# Side-chain changes in a minibinder against cytidylate kinase

The target was a cytidylate kinase from the Terrabacteria group, an enzyme that phosphorylates CMP. Its site comprised two helical segments and a loop, with hydrophobic side chains lying among acidic ones.

Target sequence: MAKIIIISGDLASGKSVLAKKLSRHYQIPYFSKAKFKEILGEKIEFEGIDQNKSISRSSYDLLTHVAWRFAQVKGSVILEANFHEAQLEQIKKDCEFMDHKVDLIYLTGDLDVLFERFLYREHYENRHPVHLTHPLRSLEEFENYILKLRNEREILPRKMLDTTNCDQEMIFEKALKLIGSLD

Starting binder sequence: MELKGPKLIEEKLPDGSLALTLEYEYKEKDKIIKFHVVFYPDNSAEFYVEENGKKRLVGEGKVEAKSLYEEARVAEKLIKEFIEKGMKGKIKIN

The 94-residue binder met the site through its first strand and first helix. The strand ran past the target's loop residues Arg137 and Ser138 toward Tyr120, while the helix covered the target's Phe115 and Leu139. Nothing was assayed, and all structures and binding effects were predictions. Each design was compared with its parent, the best design up to that point.

## 1. Aspartate in place of Lys4, tyrosine in place of Leu8

These strand changes left predicted binding about the same, and the parent was kept. Position 4 shifted from the target's Pro135 to Arg137. Tyr8 lay against target Leu119 and His123, whereas leucine had touched Tyr120 and made a backbone hydrogen bond to His123. The binder's Glu10 also lost its hydrogen bonds to target Tyr120 and Tyr124, so gains and losses may have cancelled.

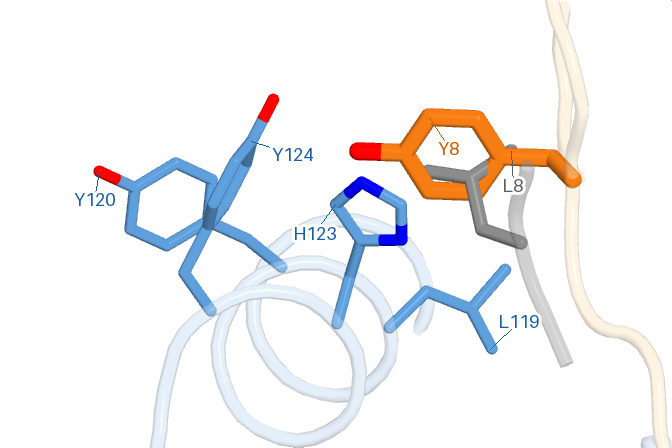
Tyrosine (orange) in place of Leu8 (gray), with target Leu119, Tyr120, His123 and Tyr124 in blue. The close-ups each come from a single predicted structure, whose polar contacts are dashed; a bond that most other predictions lack is treated as absent in the text.

## 2. Glutamate in place of Arg73

This helix variant was predicted to bind far more loosely than the parent. Arg73 had formed a salt bridge with the target's Glu143. The variant could not be placed reliably, plausibly because two negative charges would now face each other.

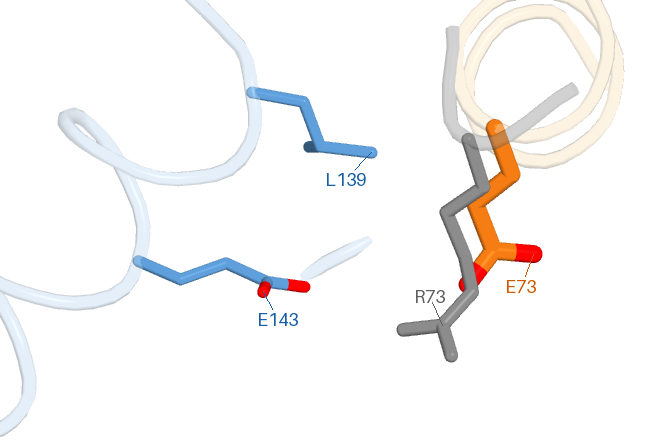
Glutamate in place of Arg73, near target Leu139 and Glu143.

## 3. Proline in place of Leu3, leucine in place of Glu76

Together these changes sharply decreased computed affinity. Leu3, on the strand, had only grazed target Arg137. Glu76, on the helix, had rested against target Ser138 and Leu139 and hydrogen-bonded to the Leu139 backbone. No dependable complex emerged, and this design alone could not separate the two effects.

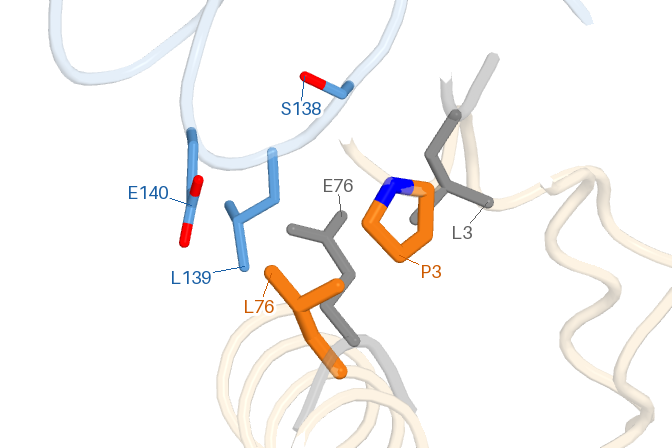
Leucine in place of Glu76 and proline in place of Leu3, with target Ser138, Leu139 and Glu140.

## 4. Tyrosine in place of Gly5

Modelled binding deteriorated against the parent. Gly5 had made backbone-to-backbone hydrogen bonds with target Arg137 and Ser138. A bulky ring may have blocked the strand's close approach, although the variant's position was uncertain.

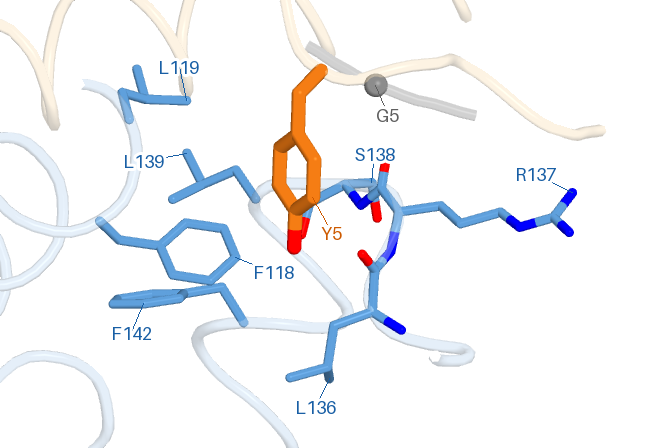
Tyrosine in place of Gly5, near target Phe118, Arg137 and Ser138.

## 5. Leucine in place of Glu76

The binder's predicted grip loosened greatly, leaving no well-defined complex. This change was thus sufficient for a loss like that of design 3. Leucine's side chain cannot accept a hydrogen bond from the target's Leu139 backbone, which probably explained the result.

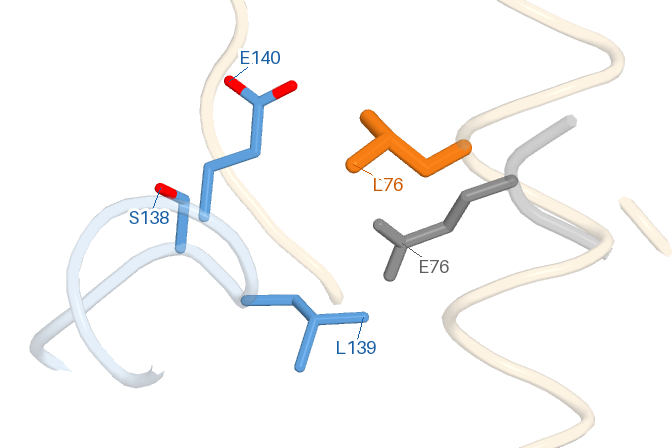
Leucine in place of Glu76, beside target Ser138, Leu139 and Glu140.

## 6. Threonine in place of Leu8, leucine in place of Tyr69

The pair made a poorer predicted binder, of uncertain orientation. Leu8 had touched target Tyr120. Tyr69, on the helix, had spanned target Leu111, Asp112, Phe115 and Leu139 and hydrogen-bonded to Glu143. Both replacements were smaller and may have covered less surface, but neither was tested alone.

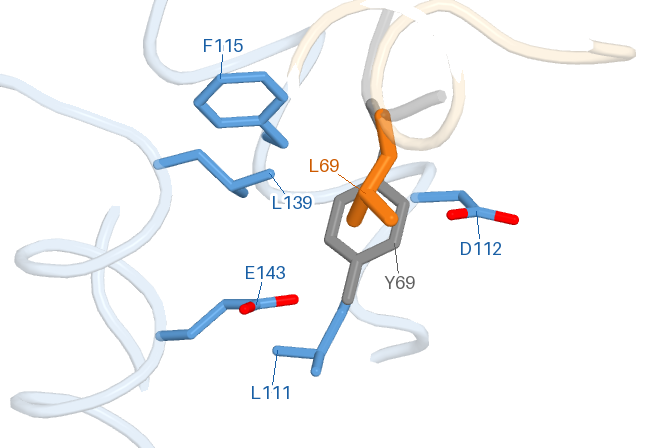
Leucine in place of Tyr69, near target Leu111, Phe115 and Glu143.

## 7. Arginine in place of Tyr69

This change boosted predicted binding, and the design became the parent. Arg69 retained the packing against target Leu111, Asp112, Phe115 and Leu139, and exchanged tyrosine's hydrogen bond for salt bridges to Asp112 and Glu143. The binder's Ser67 also gained a hydrogen bond to Asp112. A long aliphatic stem with a positive tip appeared to suit this hydrophobic patch and its acidic edges.

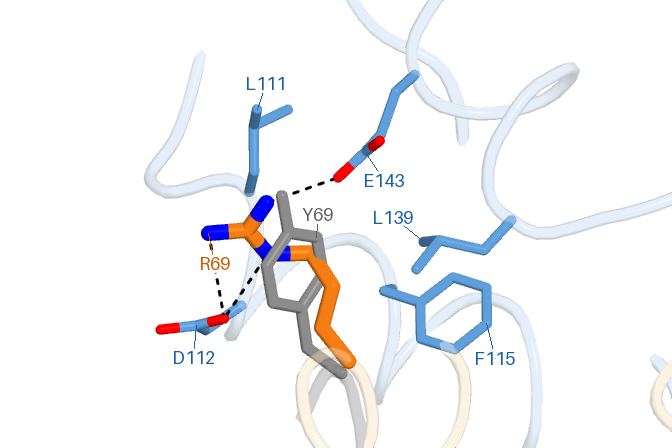
Arginine in place of Tyr69, near target Asp112, Phe115 and Glu143.

## 8. Methionine in place of both Pro6 and Glu76

The variant was expected to bind far more weakly than its new parent. Pro6 had sat against target Phe115 and Leu119, and the new contacts could not be established. Loss of Glu76's hydrogen bond to the target backbone was a likely contributor, as in design 5.

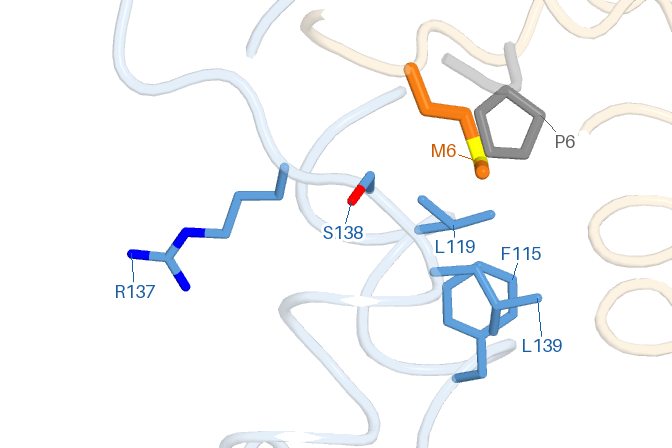
Methionine in place of Pro6, near target Phe115, Leu119 and Arg137.

## 9. Isoleucine in place of Glu10

This strand change greatly lowered computed affinity and gave no reliable binding mode. Glu10 had packed against and hydrogen-bonded to target Tyr120, suggesting that a polar side chain suited this spot. However, design 1 had lost that bond without a net penalty, so the bond alone did not explain the drop.

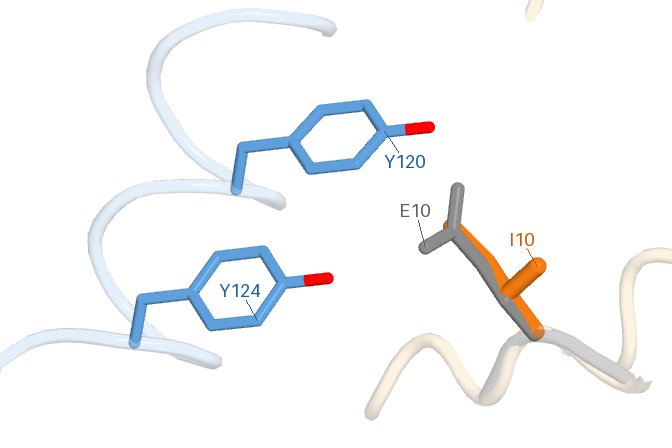
Isoleucine in place of Glu10, overlaid on the parent's pose beside target Tyr120 and Tyr124.

## 10. Aspartate in place of Gly5, isoleucine in place of Ala72

Predicted binding fell steeply. Gly5 had hydrogen-bonded to the backbone of target Ser138, and Ala72, on the helix, had nestled against target Phe115 and Leu139. Enlarging either residue could have crowded the interface, but no trustworthy structure was obtained to show it.

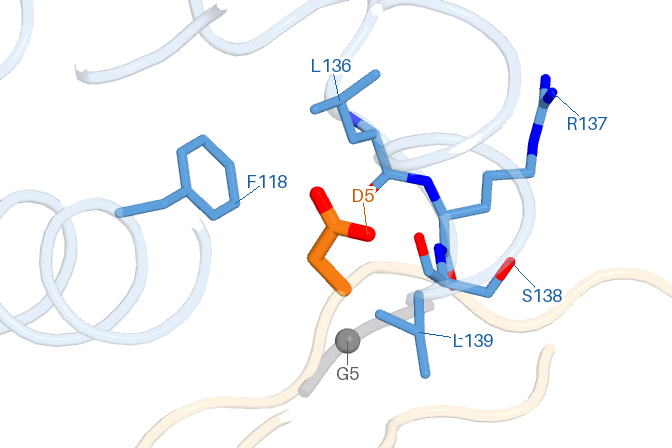
Aspartate in place of Gly5, overlaid on the parent's pose near target Arg137 and Ser138.

## 11. Glutamate in place of Leu68, leucine in place of Ala72

The modelled hold on the target weakened greatly, and the binder's placement became uncertain. Leu68, on the helix, had contacted target Glu116 and Leu119. Glutamate there may have been repelled by Glu116, or Leu72 may have been too large for the space beside target Phe115 and Leu139.

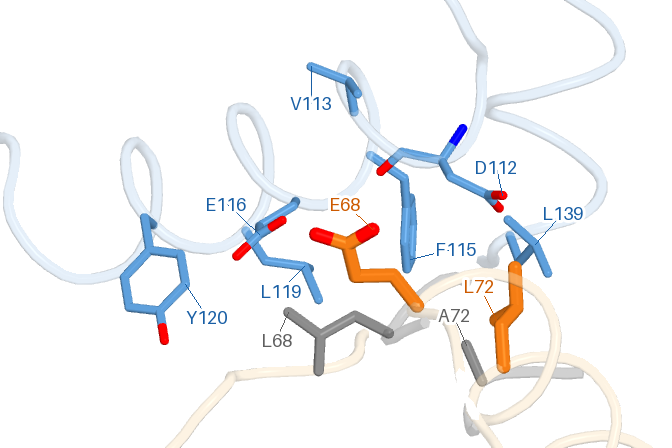
Glutamate in place of Leu68 and leucine in place of Ala72, overlaid on the parent's pose near target Phe115, Glu116, Leu119 and Leu139.

## 12. Aspartate in place of Leu3, phenylalanine in place of Glu10

These changes made a much poorer predicted binder, with no settled orientation. Leu3 had made no lasting target contact in the parent, whereas Glu10 had engaged target Tyr120. The result echoed design 9, although a contribution from Asp3 could not be excluded.

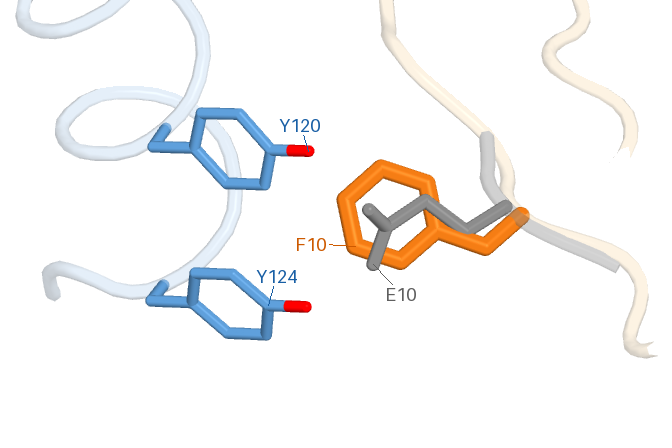
Phenylalanine in place of Glu10, overlaid on the parent's pose beside target Tyr120 and Tyr124.

## 13. Valine in place of Pro6, tyrosine in place of Ile9

These strand changes strongly boosted predicted binding, and both were carried forward. Val6 kept proline's contact with target Leu119, traded Phe115 for Arg137, and formed a backbone-to-backbone hydrogen bond with Arg137. Tyr9 only brushed target His123, while isoleucine had made no consistent contact.

The binder's Leu3 gained packing and a backbone hydrogen bond with Arg137, although Gly5 lost its bond to target Ser138 and Lys80 its salt bridge to target Glu140. Valine has the backbone NH that proline lacks, which may have helped the strand pair with the loop, but neither change was isolated.

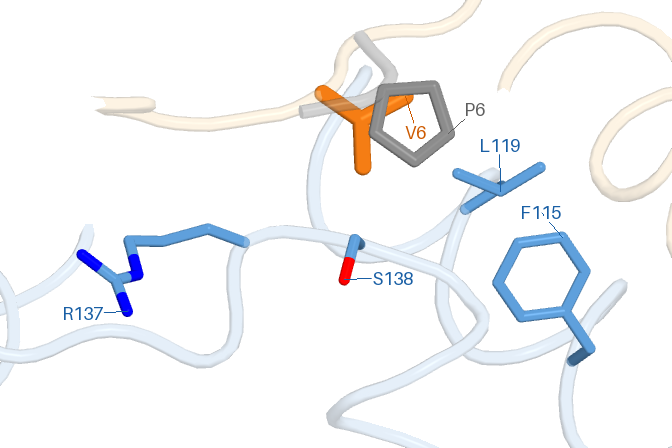
Valine in place of Pro6, near target Phe115, Leu119 and Arg137.

## 14. Arginine in place of Lys7, isoleucine in place of Glu10

Binding was predicted to be far looser than the new parent's, and the complex was poorly defined. Lys7 had not consistently touched the target. Replacing Glu10 beside target Tyr120 was the likelier cause, given design 9.

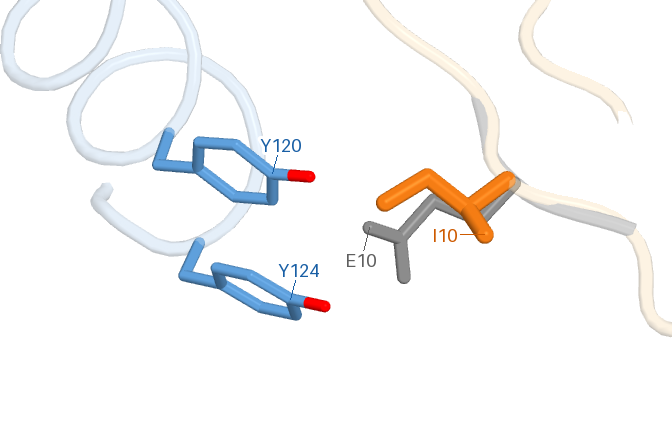
Isoleucine in place of Glu10, superimposed on the parent's pose near target Tyr120 and Tyr124.

## 15. Isoleucine in place of Glu10, asparagine in place of Glu76

The two changes sharply decreased computed affinity and left the binding mode unresolved. Glu10 had bonded to target Tyr120, and Glu76 to the backbone of target Leu139 and Glu140. Shorter, uncharged asparagine might not have reached that backbone, but Ile10 alone could have accounted for the loss.

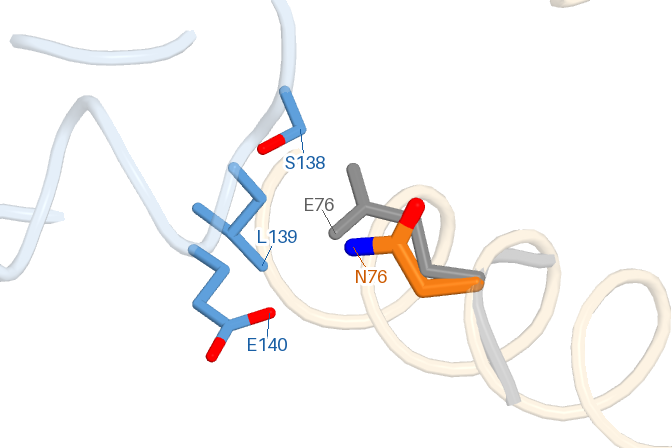
Asparagine in place of Glu76, overlaid on the parent's pose beside target Ser138, Leu139 and Glu140.

## 16. Phenylalanine in place of Leu8, leucine in place of Arg69

Modelled binding deteriorated severely. Phe8 still lay against target Leu119 and Tyr120 but lacked the backbone hydrogen bond to His123. Leu69 lost the salt bridges to target Asp112 and Glu143 and the contact with Phe115, and the binder's Glu10 disengaged from Tyr120. New contacts from binder Leu68 to target Phe115 and from Lys80 to target Glu140 apparently did not compensate.

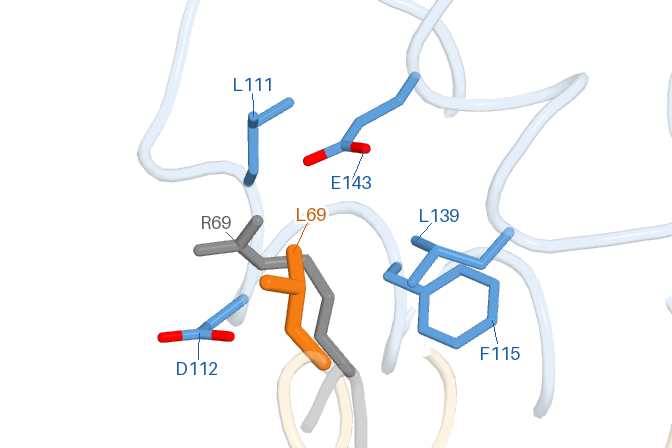
Leucine in place of Arg69, near target Asp112, Phe115 and Glu143.

## Final design and target preferences

Design 13 was the best overall and was predicted to bind far better than the starting binder. It carried valine in place of Pro6, tyrosine in place of Ile9 and arginine in place of Tyr69.

Final binder sequence: MELKGVKLYEEKLPDGSLALTLEYEYKEKDKIIKFHVVFYPDNSAEFYVEENGKKRLVGEGKVEAKSLREEARVAEKLIKEFIEKGMKGKIKIN

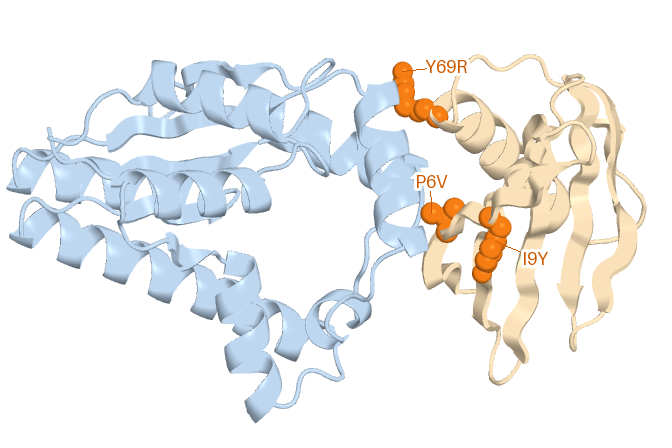
The final complex, with the target pale blue, the binder pale orange and the side chains that differ from the start as orange spheres.

On the binder's helix, the predictions favored arginine at 69, facing target Asp112 and Glu143, and at 73, also facing Glu143. They favored glutamate at 76 to meet the backbone of target Leu139 and Glu140. Hydrophobic Leu68 and small Ala72 completed this face, although they were varied only in paired changes.

On the strand, the predictions favored glycine at 5, glutamate at 10 beside target Tyr120, and Val6 together with Tyr9. In that combination, the backbones of Leu3 and Val6 bonded to target Arg137, while Leu8 covered target Leu119 and Tyr120. The predictions argued against negative charge at 73, hydrophobic replacements at 10 or 76 and bulk at 5. Less certainly, they disfavored larger residues at 72, glutamate at 68 and leucine at 69.